# Tuning a minibinder against a Streptomyces decarboxylase

The starting design is a 72-residue helical minibinder set against carboxymuconolactone decarboxylase from Streptomyces. All structures here are computed, and every statement about binding is a prediction from a modeled interface, not a measurement.

Target: MSTQSDAATTRYERGIELLEKAYGVDATAQTVSYLDTISPDYTRYLVEAGFADIYGREAIDQRGREVINVIALTALGGLEGQLERHLEAALALGTSPLEIVETLIHLTLIIGHPKANAALAVAKSVFDRLGVDPVPQAS

Starting binder: MSEAERQIRELLAALYRAREDMTPEEREVFVRIAMAYALGMIPDEEAYERFAALLARVLSRVRRRVAERLGQ

Modelled complex:
């Protein structure tokens, strides 16, 4: 009964709930207020389509979404700053440095060596900054 | 990269290296800030402040624990 009306009338509210889960209540309010200064229609689109609809889907967890983002940014190329941020987020979410390296090596089959090698160089820079080694010393 | 971005990345790296000293709640906060920063959902100043506050909290607890062991 309530689930039918909830689905139609609460897309924005669901998007806000997911933003609050991701950023906290105060940061969500600040982000929405900031985006409203640019375009209230874009804010509503982002909250509803981005967070309620896409990030609300449960088959892929947040760690998997960040791995997808790393793959997509690698394939696009030329977005090294964004790739660094998403590599850092993937590591923070528990993706291992080895999983990142193996993901990028696998991409040579799909996108070729130049883009995969460029992404590996970015990953190396991130690993050095974070003090991690993708090759386990004891193994 | 701007000075602010460099500082944010250094704070993130320090937090990542200290993640085993975090409580589970602090690890969730770390992940939330890192995701918000990566998605461009918060301004650089907010990312800096939130990472710095978290790091200060973690390091203060570690320093207190060390001082107690040394009888200081």
């Amino acid at each position: 009964m309530s689930t039918q009306s909830d689905a139609a009338t609460t897309r924005y509210e669901r998007g806000i709930e997911l933003l609050e889960k991701a950023y906290g209540v105060d940061a969500t309010a600040q982000t929405v207020s900031y985006l409203d200064t640019i375009s209230p229609d874009y804010t509503r689109y982002l909250v509803e389509a981005g967070f309620a609809d896409i990030y609300g889907r449960e088959a892929i967890d947040q760690r998997g979404r960040e791995v997808i983002n790393v793959i997509a940014l690698t394939a696009l190329g030329g977005l090294e700053g964004q790739l660094e941020r998403h590599l850092e987020a993937a590591l923070a979410l528990g993706t291992s440095p080895l999983e990142i390296v193996e993901t990028l090596i696998h991409l040579t089959l799909i996108i070729g060596h130049p883009k995969a090698n460029a992404a590996l160089a970015v990953a190396k820079s991130v690993f050095d900054r974070l003090g991690v080694d993708p090759v386990p010393q004891a193994s | 990269m701007s000075e602010a971005e460099r500082q944010i990345r250094e704070l993130l790296a320090a937090l990542y290296r200290a993640r085993e000293d975090m409580t589970p709640e602090e690890r969730e906060v770390f992940v939330r800030i890192a995701m918000a920063y990566a998605l461009g959902m918060i301004p650089d100043e907010e990312a800096y402040e939130r990472f710095a506050a978290l790091l200060a909290r973690v390091l203060s607890r570690v320093r207190r624990r060390v001082a107690e062991r040394l009888g200081q």

The binder's first helix lies along the target's Glu84, Arg85, Glu88, Arg129 and Leu130. Its second helix meets Tyr23, His86, Ala92 and Leu93. Each mutant is made from the current lead, initially this design, and compared with it.

## E5F and R32E

Binder Glu5 forms a salt bridge with target Arg85, while Arg32 hydrogen-bonds to the target's Lys21 backbone and rests on Ala22. Would E5F and R32E change predicted binding? No, it stays essentially level, and the lead is unchanged.

Phe5 only grazes target Glu84 and Arg85, and Glu32 lies against Tyr23. New contacts elsewhere, including a hydrogen bond from binder Glu46 to target Gln30, may offset the losses.

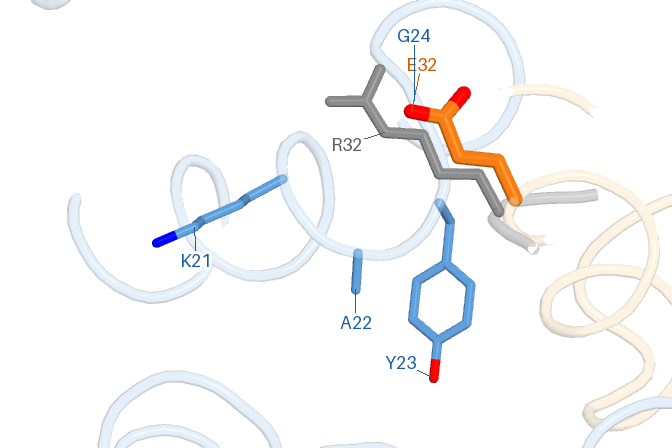
R32E beside target Lys21, Ala22 and Tyr23, with the old side chain gray, the new one orange and target residues blue. Dashes in these pictures mark polar contacts in a single prediction; some don't hold up in repeat predictions, and the text doesn't count them.

## A13Q and M41V

Binder Ala13 touches target Arg129 and Leu130, and Met41 nestles among the target's Tyr23, Thr31, Leu46 and Phe51. Is predicted binding worse or better with A13Q and M41V? Worse.

Gln13 adds a hydrogen bond to the target's Arg129 backbone, but Val41 reaches only Thr31. Valine is probably too short for the hydrophobic patch that methionine covers.

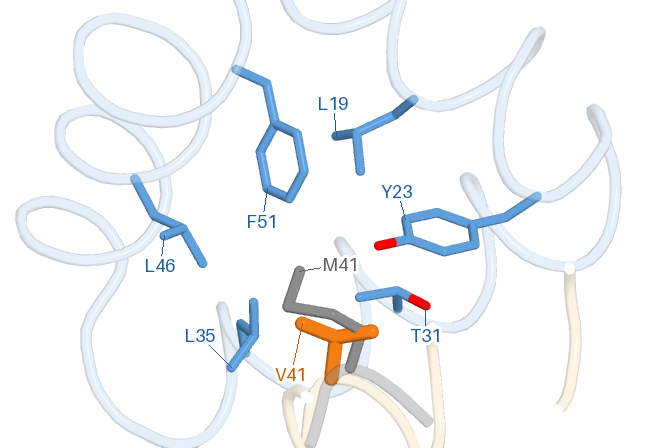
M41V with target Tyr23, Thr31, Leu46 and Phe51.

## R9K and A13L

Binder Arg9 pairs with target Glu84 and hydrogen-bonds to the Gly81 backbone, while Ala13 sits against Arg129 and Leu130. After R9K and A13L, does predicted binding go down? Yes, it falls.

The mutant has no reliable modeled placement. Lysine keeps the charge but offers fewer hydrogen bonds, and leucine adds bulk, so either could be responsible.

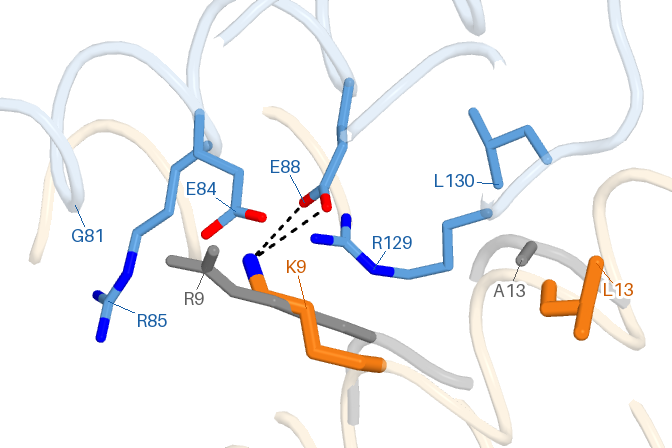
R9K and A13L near target Glu84, Arg129 and Leu130.

## L12A and A38L

Binder Leu12 leans on target Glu88. Ala38 fits against target Arg85 and His86, its backbone hydrogen-bonded to the histidine. Would L12A and A38L alter predicted binding? Yes, it becomes much weaker.

No dependable complex emerges. Alanine may leave a gap at position 12, while leucine may crowd the close approach at 38.

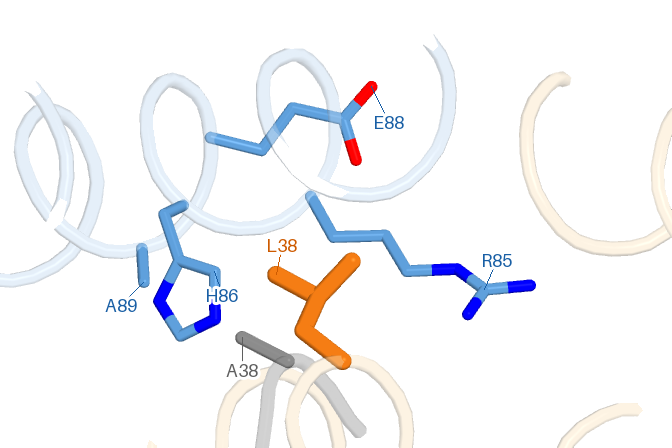
A38L beside target Arg85 and His86.

## F30M and A38F

Binder Phe30 covers target Ala92, and Ala38 adjoins Arg85 and His86. Do F30M and A38F make predicted binding worse or better? Far worse.

Again the binder's position is uncertain. A phenyl ring plausibly cannot fit where a methyl group sits, although losing the ring at position 30 may contribute.

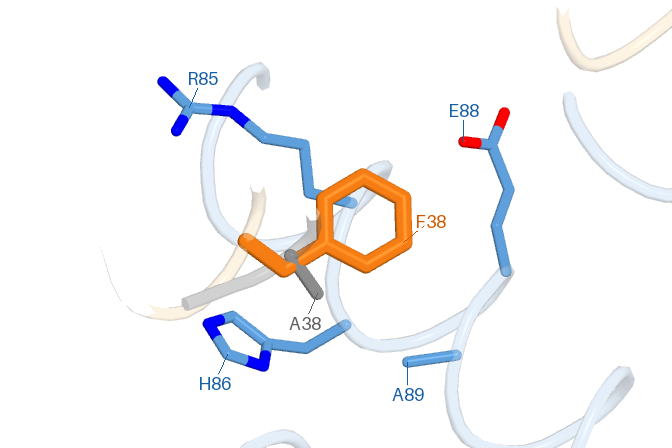
A38F with target Arg85, His86 and Ala89.

## E10Y and R50F

Binder Glu10 has no lasting target contact, and Arg50, on the third helix, touches target Ala27. Does predicted binding drop after E10Y and R50F? Yes, sharply.

No convincing arrangement is found, and the original contacts do not explain why. Trading charged residues for aromatic rings might disturb the binder itself.

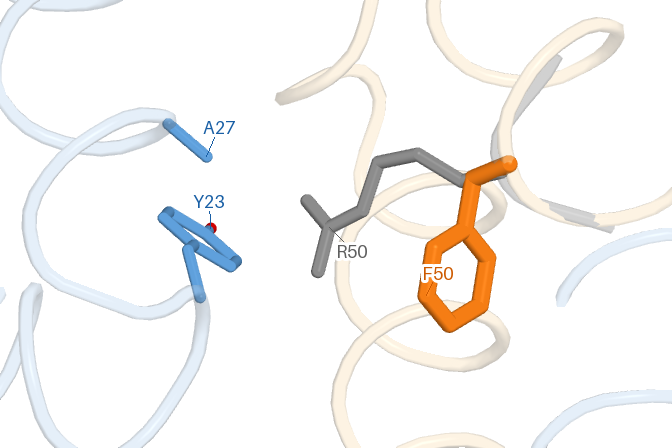
R50F near target Tyr23 and Ala27, with the mutant laid onto the earlier design's pose.

## M35R and F51Y

Binder Met35 lies against target Gln62 and Leu93, while binder Phe51 makes no regular contact. Would predicted binding differ with M35R and F51Y? Yes, it is stronger, and this mutant becomes the current lead.

Arg35 lies along target Tyr23, hydrogen-bonds to Gln62 and forms a salt bridge with Glu66. A long chain with a charged tip seems suited to this partly polar site. Tyr51 stays off the interface, though it could act indirectly. Binder Tyr37 also gains a hydrogen bond to target Arg85.

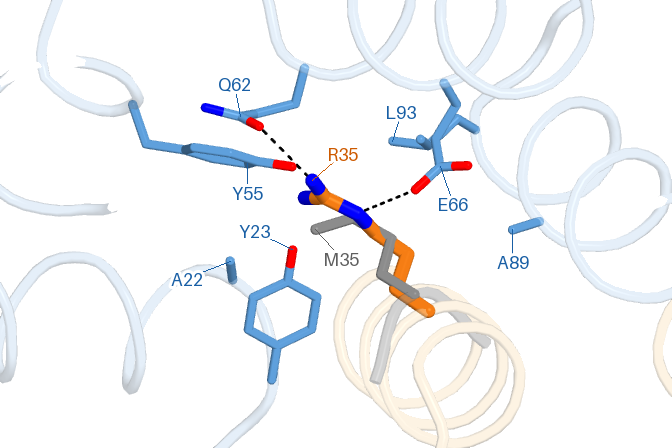
M35R among target Tyr23, Gln62, Glu66 and Leu93.

## R19P and Y37E

Binder Arg19 has no steady partner on the target, whereas Tyr37 rests on and hydrogen-bonds to target Arg85. Is predicted binding better or worse with R19P and Y37E? Much worse.

The modeled binder finds no clear seat. Proline may break the first helix, and glutamate, despite complementing arginine's charge, lacks tyrosine's broad face.

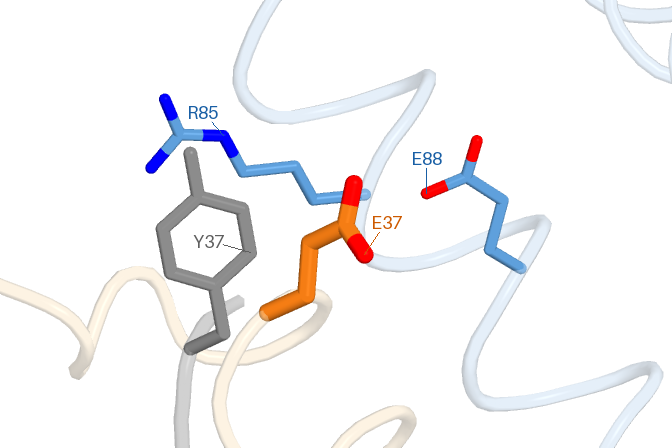
Y37E near target Arg85 and Glu88, with the mutant laid onto the earlier design's pose.

## R32E and R35Y

Binder Arg32 bonds to the target's Lys21 backbone, and Arg35 engages Tyr23, Gln62 and Glu66. Does predicted binding decline with R32E and R35Y? Yes, it does.

Glu32 keeps only target Tyr23. Tyr35 touches Tyr23, Tyr55, Gln62 and Glu66, but without arginine's hydrogen bond or salt bridge. Since R32E appeared earlier in a neutral mutant, position 35 is the likelier cause.

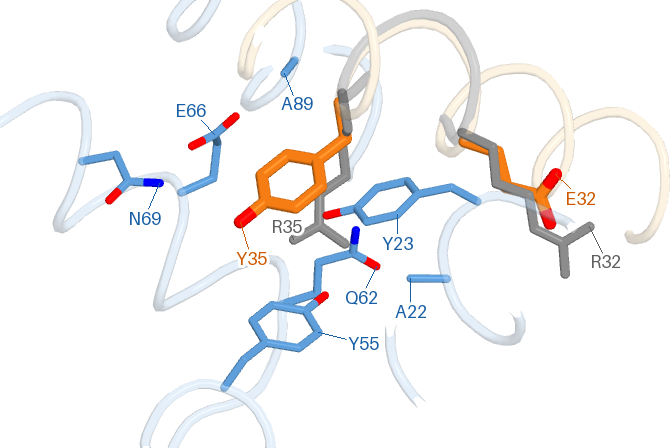
R35Y and R32E around target Tyr23, Tyr55, Gln62 and Glu66.

## Y16F and Y37N

Binder Tyr16 sits on target Leu91, Leu130 and Val132, and Tyr37 on Arg85. Would Y16F and Y37N shift predicted binding? Yes, it weakens.

Phe16 exchanges target Val132 for Ala92, while Asn37 scarcely reaches Arg85. The missing ring at 37 is a plausible cause, but the lost hydroxyl at 16 may matter too.

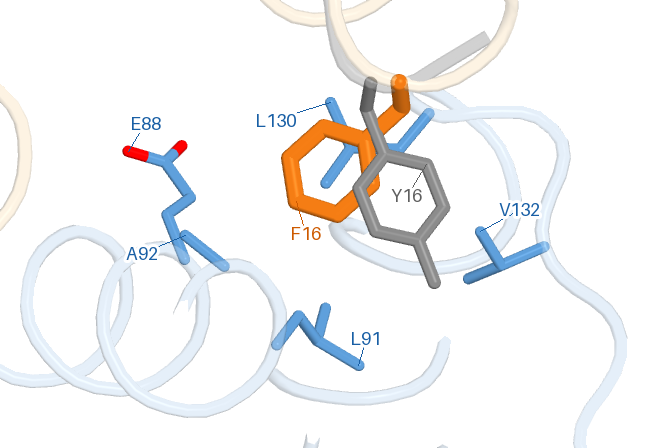
Y16F with target Leu91, Ala92, Leu130 and Val132.

## A38T and P43H

Binder Ala38 is tucked against target Arg85 and His86, and Pro43, in a loop, just brushes target Gln30. Do A38T and P43H leave predicted binding better or worse? Far worse.

The complex cannot be modeled with confidence. Even threonine may be too large at 38, though removing proline could also loosen the loop.

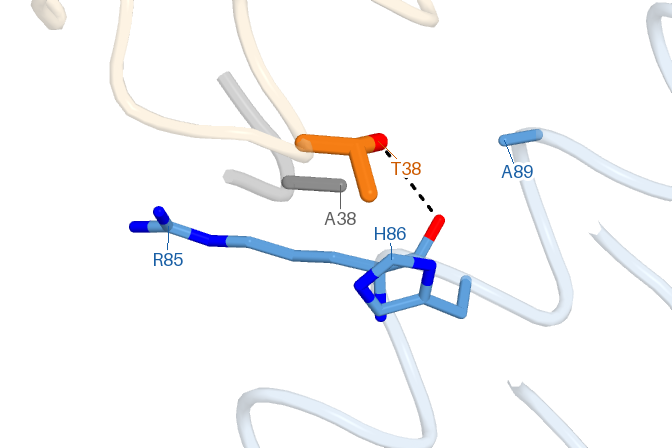
A38T beside target Arg85, His86 and Ala89.

## Y37F and A38L

Binder Tyr37 and Ala38 both meet target Arg85, and Ala38 also bonds to His86. After Y37F and A38L, does predicted binding fall? Yes, steeply.

No trustworthy placement results. Phenylalanine keeps the ring, so suspicion falls on Leu38. Every enlargement of Ala38 has come with a large loss, although always alongside another mutation.

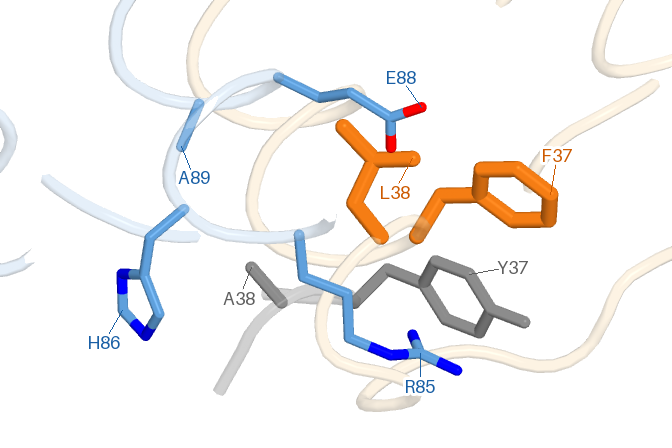
A38L and Y37F near target Arg85, His86 and Glu88.

## E5R and V62L

Binder Glu5 pairs with target Arg85, and Val62, on the third helix, has no stable target contact. Would E5R and V62L make a difference to predicted binding? Yes, it is much stronger, giving a new current lead.

Arg5 forms salt bridges with target Glu84 and Glu88, which probably outweigh its nearness to the positive Arg129. Leu62 remains off the interface, and any effect it has on the binder's own packing cannot be separated out.

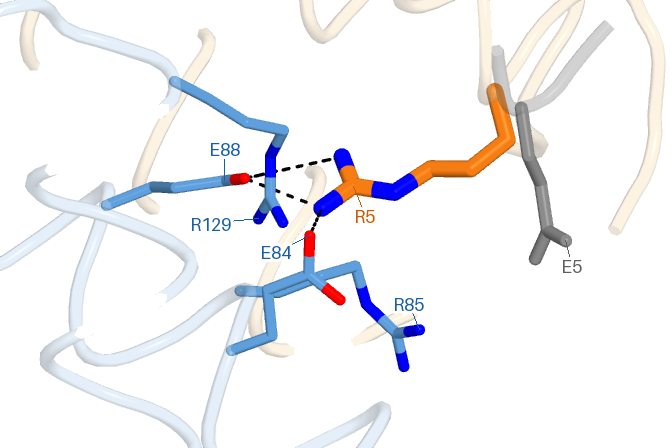
E5R among target Glu84, Arg85, Glu88 and Arg129.

## F30Y and L39F

Binder Phe30 rests on target Ala92, and Leu39 on Tyr23 and His86. Is predicted binding worse or better with F30Y and L39F? Better, so both mutations join the current lead.

Tyr30 and Phe39 keep the same partners, so the contacts alone do not explain the gain. Phenylalanine may fill the space by the target's two rings more fully than leucine.

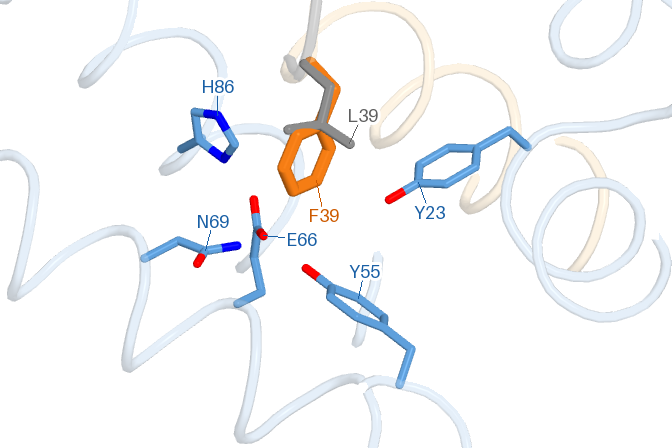
L39F with target Tyr23, Tyr55 and His86.

## R32Q and L54S

Binder Arg32 bonds to the target's Lys21 backbone and touches Tyr23, while Leu54 has no consistent target contact. Does predicted binding go down with R32Q and L54S? Yes, a long way.

Gln32 retains those contacts and adds target Ala22 and Gly24. Elsewhere, binder Arg5 loses target Glu84, Leu12 loses Glu88 and Ala34 loses Ala89. Small, polar Ser54 may weaken the core that holds the helices in position.

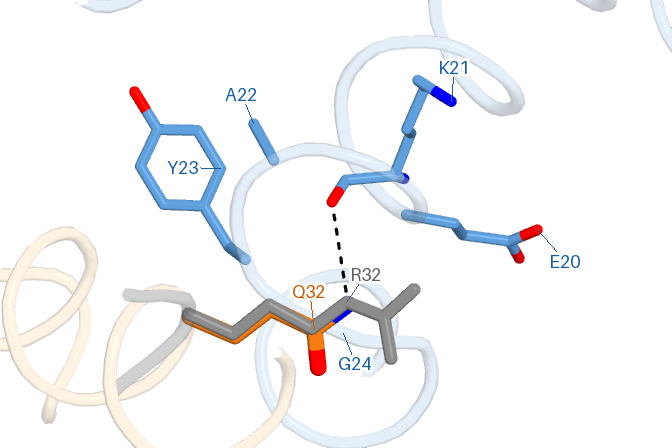
R32Q beside target Lys21, Ala22, Tyr23 and Gly24.

## R5E and R35M

Binder Arg5 pairs with target Glu84 and Glu88. Arg35 now touches Tyr23 and Leu93 and hydrogen-bonds to Gln62. Would restoring the starting residues with R5E and R35M change predicted binding? Yes, it is weaker.

Glu5 returns to target Arg85, and Met35 touches Tyr23 and Glu66 without a polar bond. This suggests that at least one of the arginines contributes.

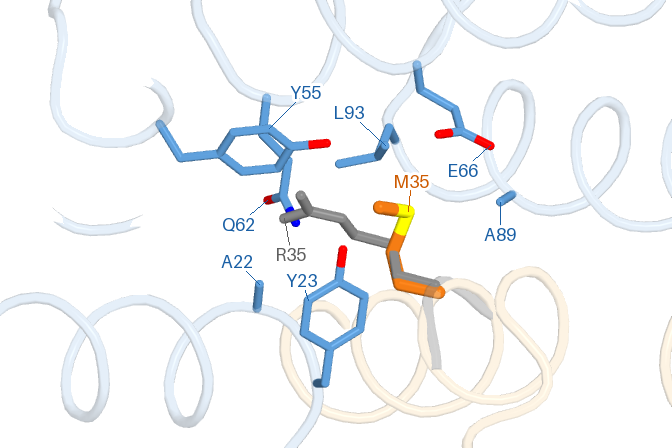
R35M among target Tyr23, Gln62, Glu66 and Leu93.

## What the target favors

The best design carries E5R, F30Y, M35R, L39F, F51Y and V62L. Its interface is confidently modeled, and it is predicted to bind far more strongly than the start.

Final binder: MSEARRQIRELLAALYRAREDMTPEEREVYVRIARAYAFGMIPDEEAYERYAALLARVLSRLRRRVAERLGQ

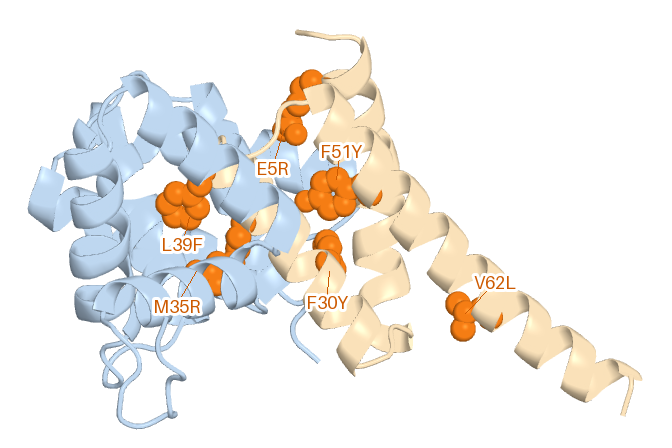
The final complex, with the target pale blue, the binder pale orange and side chains that differ from the start as orange spheres.

The predictions favor arginine at binder positions 5 and 9, facing the target's acidic patch of Glu84 and Glu88. They also favor it at 35, where the chain lies on target Tyr23 and Leu93 and the tip bonds to Gln62. The salt bridge to Glu66 is absent from the final model.

Aromatic side chains appear to suit binder position 16 against target Leu91 and Leu130, 30 against Ala92, 37 against Arg85, and 39 against Tyr23 and His86. A long hydrophobic residue such as methionine is preferred at 41, near target Tyr23 and Thr31.

The most consistent warning is against enlarging binder Ala38. The predictions also discourage proline in the first helix and shrinking Leu12 or Leu54, though these lessons are all inferred from paired mutations.